User: The target is a protein from Diadromus pulchellus ascovirus 4a, listed as "Complete DpAV4 genome", possibly a single domain.

Target sequence: MYICIEGNIGCGKSSVLKAFAENNFVVFPEPLEKWTLLEELYRDPEKYAYPFQLQVVLSQIETNKAIRRLSRSCVKIMERSAWASKNVFSNVRNWSQSQIDVLDSCYDLIDVVPEYYIYLDLDPRVCHQRIAQRNRFEERNISLDYLIRLDERYKEELSKLKNTIVIDCGSMTTEQIVKNIRDILAI

Starting minibinder: MSYEEKMLILLEKLINVLVGAQDQLSLEIAEQLVDRTFAAVLSHPKYNPTREEYKQILREKWEKASQ

Co-folded model of the target and the binder:
Amino acid sequence: MYICIEGNIGCGKSSVLKAFAENNFVVFPEPLEKWTLLEELYRDPEKYAYPFQLQVVLSQIETNKAIRRLSRSCVKIMERSAWASKNVFSNVRNWSQSQIDVLDSCYDLIDVVPEYYIYLDLDPRVCHQRIAQRNRFEERNISLDYLIRLDERYKEELSKLKNTIVIDCGSMTTEQIVKNIRDILAI
Amino acid sequence: MSYEEKMLILLEKLINVLVGAQDQLSLEIAEQLVDRTFAAVLSHPKYNPTREEYKQILREKWEKASQ
């Protein structure tokens, strides 16, 4: 079983994955250490949006190969998906067709598709507060307006998927979220 | 680190990922992707010799990995 945990920046995805890892599930966190352009993206998005998108999809191709090597009976839990980077976080309207074609060719190398997308639904204002509280240097310039746009984009794009499970996280602890996911999926 | 240096590291990563994906694409397509990526992120003609060098690195790594 292969599932992806989706959600806005600051919604608690990393905490949920950490809790699954502590329960002996195979997890694939977002490889933030490989995303060396993330700070530059937030500082100068016009210059770095395209190269960052490429950096992300290259890391996702590597994760896809790692997942292909695992048994189908192994429960695998990924922090965000190539679907999200391509459809929710990308800004293709600012890129040339040649730039888009390169990215599309890279995305075509990602052939393992999640059976379920688990969306952690949280108010963007709460996400923004959590980002400020955790005080990561690379996140210091993330605006509430950007989080609102991501929330809207997520909801628009999720409506096109068939195997989506939405979890209202506003009143739940990390432990409660993990138990809810495990009960729904019988894992 | 300069923008140029960051993009060359990114292009090296692209090469390594493409070499690892030989079961999914041809060397011809991989060369086109390296070429087009240079045009996207390091388009100035002064990088044309570096672009050809990186395509040669791709071919050498590709051949070695296919053995």
């Amino acid at each position: 079983m292969y599932i992806c945990i989706e959600g806005n920046i600051g919604c608690g995805k990393s905490s949920v994955l950490k809790a699954f890892a502590e329960n002996n599930f195979v997890v694939f966190p977002e490889p933030l250490e490989k995303w060396t352009l993330l700070e530059e993206l937030y500082r100068d998005p016009e210059k770095y949006a395209y190269p960052f998108q490429l950096q992300v999809v290259l890391s996702q191709i590597e994760t896809n190969k790692a997942i292909r090597r695992l048994s189908r009976s192994c429960v695998k839990i990924m922090e965000r998906s190539a679907w999200a980077s391509k459809n929710v976080f990308s800004n293709v309207r600012n890129w040339s067709q040649s730039q888009i074609d390169v990215l599309d060719s890279c995305y075509d190398l990602i052939d393992v598709v999640p059976e379920y997308y688990i969306y952690l639904d949280l108010d963007p204002r709460v996400c923004h507060q959590r980002i400020a509280q955790r005080n990561r240097f690379e996140e210091r310039n993330i605006s509430l307006d950007y989080l609102i746009r991501l929330d809207e984009r997520y909801k628009e794009e999720l409506s096109k998927l068939k195997n989506t499970i939405v979890i209202d996280c506003g009143s739940m602890t990390t432990e409660q979220i993990v138990k809810n996911i495990r009960d729904i999926l019988a894992i | 680190m300069s923008y140029e240096e960051k993009m060359l590291i990114l292009l090296e990563k692209l090469i390594n990922v493409l070499v690892g994906a030989q079961d999914q694409l041809s060397l011809e397509i991989a060369e086109q992707l390296v070429d087009r990526t240079f045009a996207a992120v390091l388009s100035h003609p002064k990088y044309n010799p570096t672009r050809e060098e990186y395509k040669q690195i791709l071919r050498e790594k590709w051949e070695k990995a296919s053995q």

Expert: All structures and binding effects discussed here are predicted by computation rather than measured in a laboratory.

User: What happens with M7L, L33Q and R36L?

Expert: The variant ranks far worse. In the starting binder, Met7 on helix 1 rests against target Leu37 and Pro51, while on helix 2, Leu33 meets Val102 and Ser105, and Arg36 meets Val102. Polar glutamine may suit that patch poorly, but the variant has no reliable placement to show it.

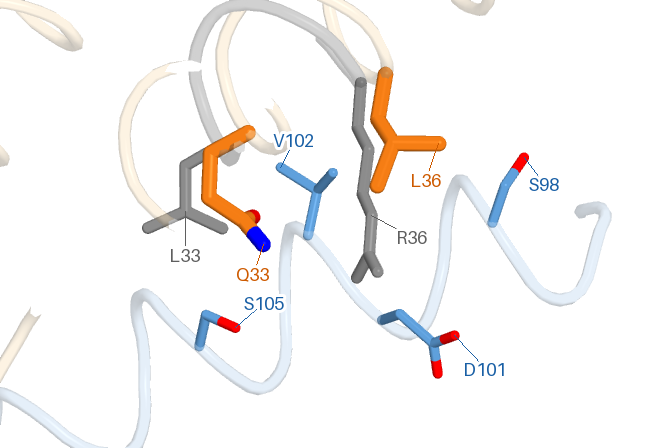
L33Q and R36L near target Ser98, Asp101, Val102 and Ser105, with old side chains gray, new ones orange and target residues blue. Throughout, dashed lines are the polar contacts of just the one model drawn; the text goes by what most predictions agree on, which may be fewer bonds.

User: How about A21M, D23L and A40D?

Expert: The ranking is about level, so the starting design remains the current lead. The binder sits differently: Met21 reaches target Tyr50, Pro51 and Leu54, Leu23 cannot keep the salt bridge to Arg68, and Asp40 leaves Tyr50 and Gln99 to pair with Lys65. Gains and losses may cancel.

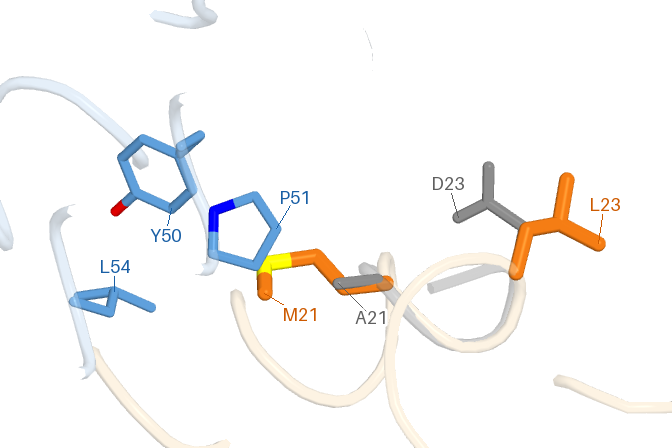
A21M and D23L with target Tyr50, Pro51 and Leu54, the old binder overlaid on the new pose.

User: And L10Y, R36E and T37I?

Expert: These rank far worse, with no dependable pose. Binder Leu10 normally nestles against target Pro51, Leu54 and Gln55, where tyrosine may be too bulky. Positions 36 and 37, both near target Val102, change too, so the cause is uncertain.

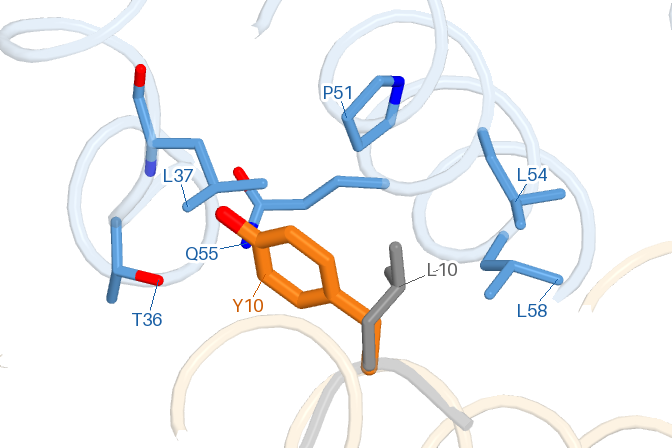
L10Y overlaid on the earlier pose, near target Pro51, Leu54, Gln55 and Leu58.

User: What do D23E, Q24F and V41P do?

Expert: The variant ranks far worse and cannot be placed with confidence. In the current lead's loop, Asp23 pairs with target Arg68, and Gln24 hydrogen-bonds to Arg68 and the Leu109 backbone. Phenylalanine's side chain cannot make those bonds, and proline may distort helix 2 where Val41 meets target Tyr50.

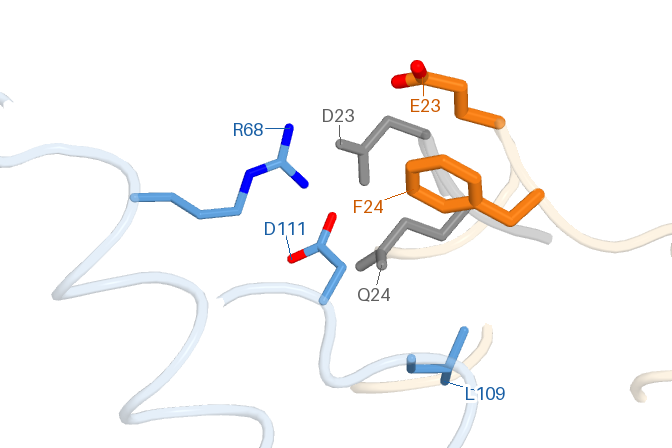
Q24F and D23E near target Arg68, Leu109 and Asp111.

User: What about L11I alone?

Expert: It ranks far worse, although neither side chain steadily touches the target. Binder Arg36 gains a salt bridge to Asp101, but Asp23 loses its bridge to Arg68 and Val17 leaves Glu62. Beta-branched isoleucine may disturb the binder's own packing.

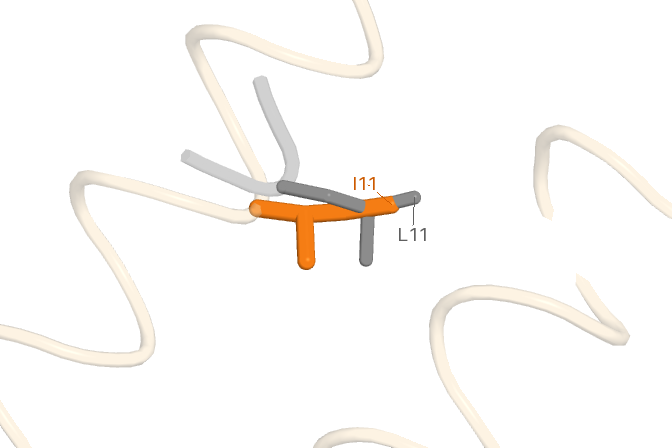
L11I, with no target residue close enough to draw.

User: How do K13R, L25E and R36Y fare?

Expert: Together they rank far worse. Binder Arg13 keeps target Leu58 but lacks lysine's salt bridge to Glu62, Glu25 loses a faint touch on Leu109, and Tyr36 trades Val102 for Tyr50 and Gln99. The pose shifts, pulling Met7 off target Leu37. No single substitution can be blamed.

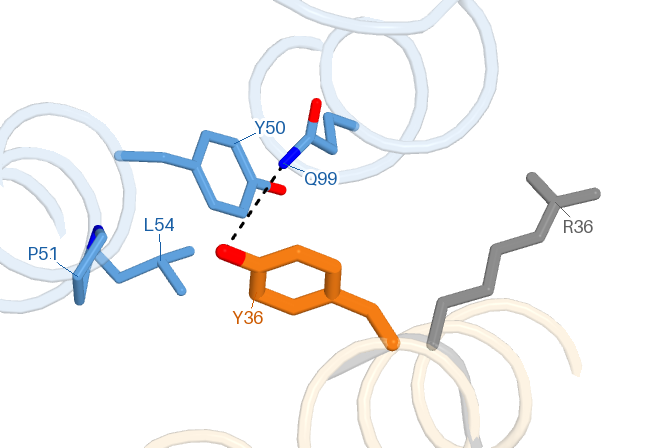
R36Y with target Tyr50, Pro51, Leu54 and Gln99, the old binder overlaid on the new pose.

User: And L10Y with L18A and G20Q?

Expert: This combination ranks far worse, and its placement is unresolved. Tyrosine may again crowd the site of binder Leu10. However, Ala18 also shortens a side chain that grazes target Leu109, and Gln20 adds bulk where glycine's backbone hydrogen-bonds to Lys65.

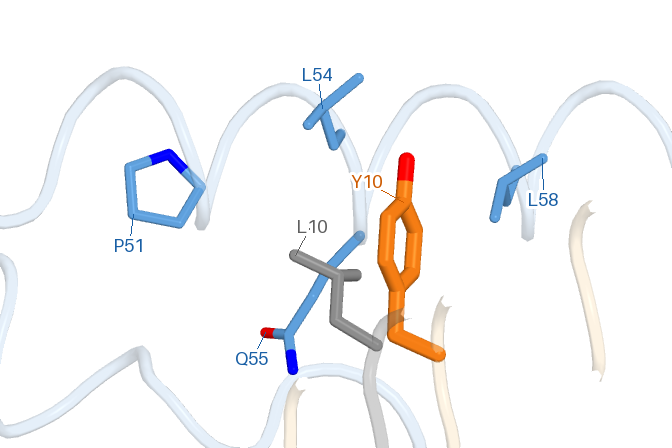
L10Y near target Pro51, Leu54, Gln55 and Leu58.

User: What comes of R36K, A40L and V41I?

Expert: This variant ranks better and becomes the current lead. Where binder Ala40 touches target Tyr50 and Gln99, Leu40 spans Ser98, Gln99 and Val102. Ile41 keeps valine's contact with Tyr50, while Lys36 only brushes Val102. Fuller hydrophobic packing by helix 2 plausibly helps, though the substitutions share the credit.

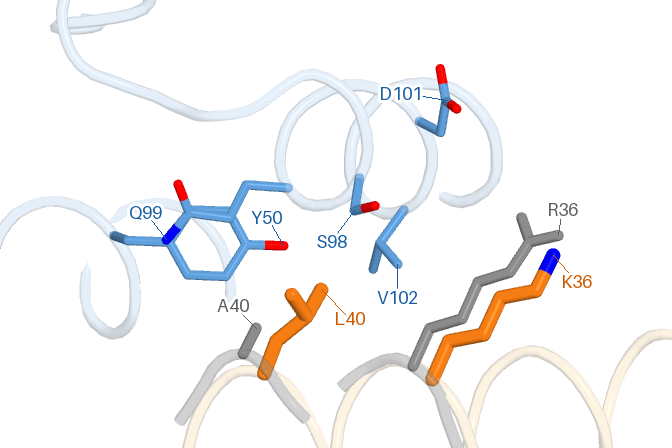
A40L and R36K near target Tyr50, Ser98, Gln99, Asp101 and Val102.

User: From there, what about L18F, L33M and K36R?

Expert: They rank far worse. The binder adopts another pose, with Phe18 on target Leu54, and Met33 on Leu54 and Gln55 instead of Ser105. Arg36 pairs with Glu62 but lies near the like-charged Lys34. These contacts apparently cannot make up for the previous arrangement.

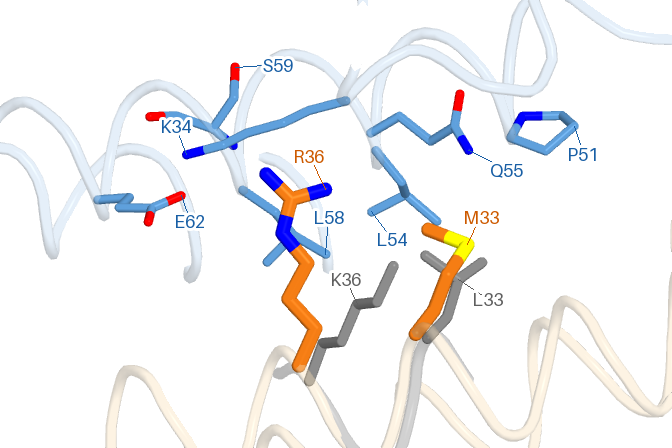
L33M and K36R near target Lys34, Leu54, Gln55 and Glu62, the old binder overlaid on the new pose.

User: What does M7W do?

Expert: Tryptophan ranks far worse. It keeps target Pro51 but swaps Leu37 for Tyr50 and Leu54. The pose shifts and binder Ile41 loses Tyr50, suggesting that the ring is too large for methionine's niche.

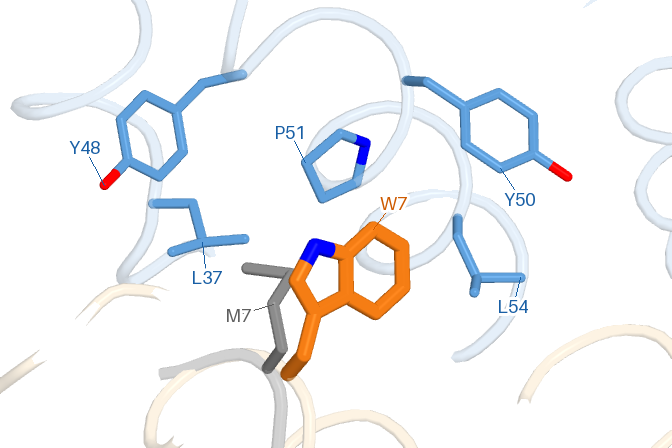
M7W among target Leu37, Tyr48, Tyr50, Pro51 and Leu54.

User: And D23M?

Expert: That ranks worse. Uncharged methionine gives up the salt bridge to target Arg68 and finds no steady partner. Binder Gln24 also loses its hydrogen bond to Arg68 and its packing on Leu109, so aspartate seems to steady the loop in this pose.

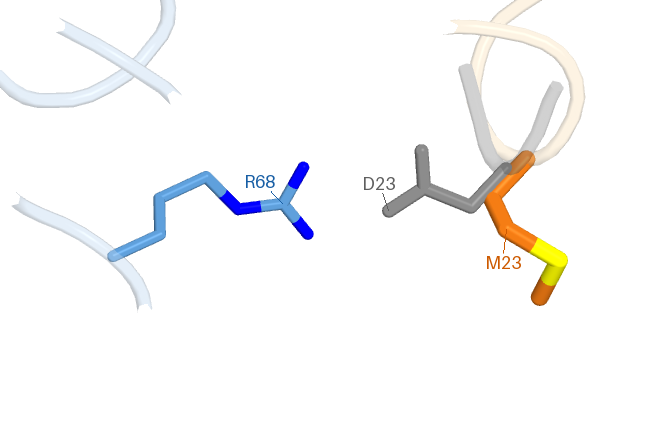
D23M beside target Arg68.

User: How about L40A, I41V and P49E?

Expert: The result ranks worse than the current lead. Binder Ala40 touches target Tyr50 and Gln99 but not Ser98 or Val102, and Val41 stays on Tyr50. Lys36 settles against Val102, while Gln24 loses its bond to Arg68. This supports the larger residues at 40 and 41, though Glu49, on helix 3 without steady target contact, could matter indirectly.

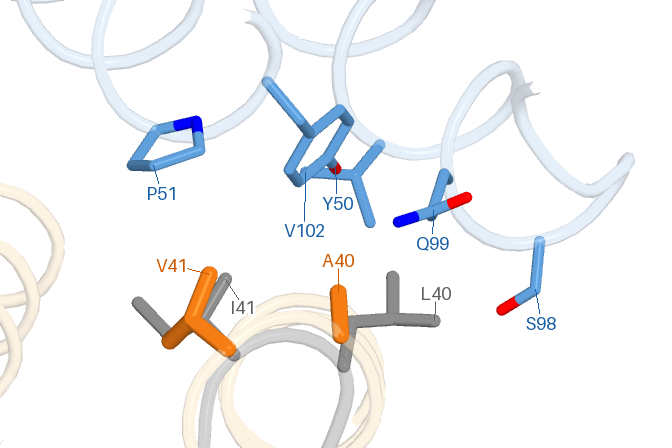
L40A and I41V near target Tyr50, Pro51, Ser98, Gln99 and Val102.

User: What about Y3T, M7L and L14A?

Expert: This set ranks far worse. Binder Thr3 keeps target Tyr48 and hydrogen-bonds to Glu40 but loses Lys47. Leu7 retains Leu37 and Pro51, while Ala14 scarcely reaches Leu58. The pose shifts and Gly20 loses its bond to Lys65, perhaps because smaller side chains seat helix 1 poorly.

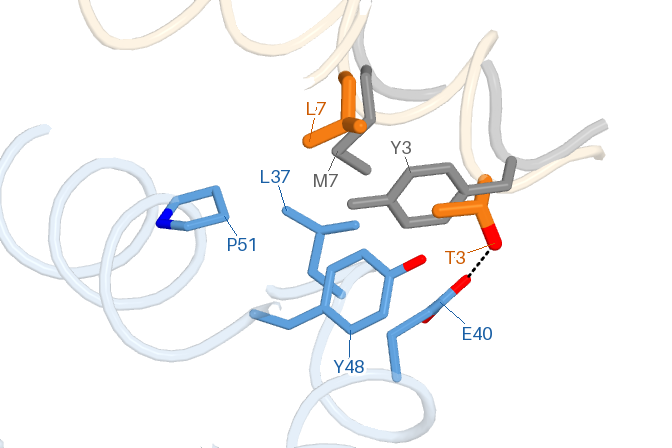
Y3T and M7L near target Leu37, Glu40, Tyr48 and Pro51, the old binder overlaid on the new pose.

User: And L25A by itself?

Expert: It ranks far worse, leaving no trustworthy pose. Leu25, in the binder's loop, only skims target Leu109, so its contacts do not explain the drop. It may support the loop's shape.

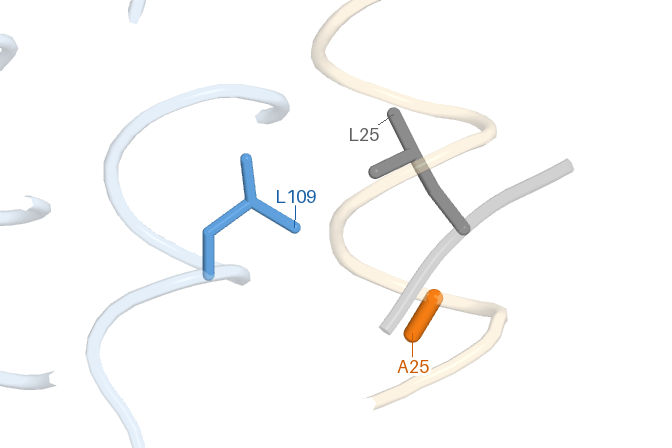
L25A overlaid on the earlier pose, beside target Leu109.

User: How does M7I fare?

Expert: Isoleucine ranks far worse. It makes only glancing contact with target Leu37 and Pro51. Binder Tyr3 and Lys6 pick up other contacts, but Tyr3 loses Lys47 and Leu10 loses Pro51. Methionine's long, flexible, unbranched chain seems to fit this spot best.

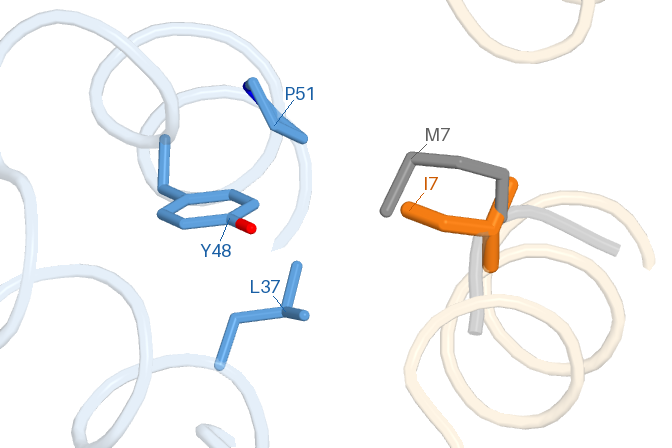
M7I near target Leu37, Tyr48 and Pro51.

User: What happens with K13W?

Expert: It ranks better and becomes the current lead. Binder Lys13 touches target Leu58 and pairs with Glu62, but sits near the positive Lys34. Trp13 lies against Lys34, Gln55, Leu58, Ser59 and Glu62, and hydrogen-bonds to Glu62. Elsewhere, binder Thr37 gains Leu54 and Lys6 stops packing against Glu40. Broader packing and relief from charge repulsion probably outweigh the lost salt bridge.

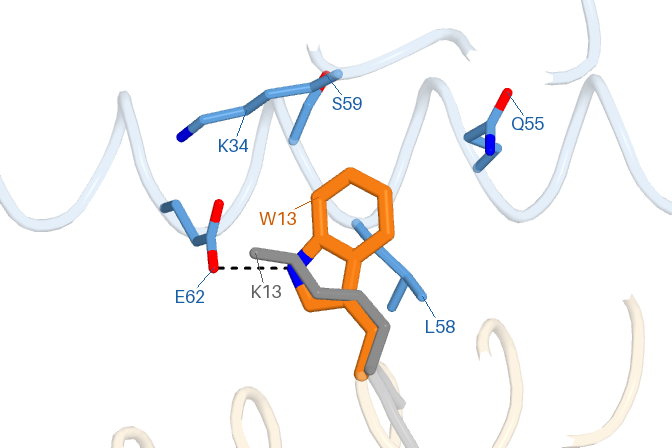
K13W among target Lys34, Gln55, Leu58, Ser59 and Glu62.

User: Which design is best overall?

Expert: The one carrying K13W, R36K, A40L and V41I. It ranks far better than the start, and its interface is predicted with confidence.

Its sequence: MSYEEKMLILLEWLINVLVGAQDQLSLEIAEQLVDKTFALILSHPKYNPTREEYKQILREKWEKASQ

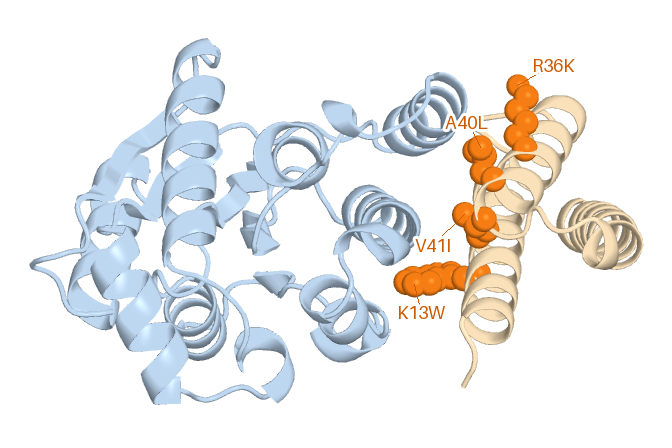
The whole final complex, with the target pale blue, the binder pale orange and side chains that differ from the start as orange spheres.

User: So what does this target want from a binder?

Expert: The predictions favor a largely hydrophobic helix 1 along target Leu37, Pro51, Leu54 and Leu58, with flexible methionine at binder position 7, leucines at 10 and 14, and valine at 17. Position 13 suits a broad ring that can hydrogen-bond to Glu62. At one end, binder Tyr3 covers Lys47 and Tyr48 while Lys6 pairs with Glu40. At the other, Gly20, Asp23 and Gln24 supply polar links to Lys65, Arg68 and Leu109. On helix 2, leucine at 40 and isoleucine at 41 are favored together, covering target Tyr50, Ser98, Gln99 and Val102.

The predictions argue against bulky or beta-branched residues at binder position 7, removing the charge at 23 and, less certainly, tyrosine at 10. They also favor keeping Leu11 and Leu25, which appear to matter despite little or no target contact.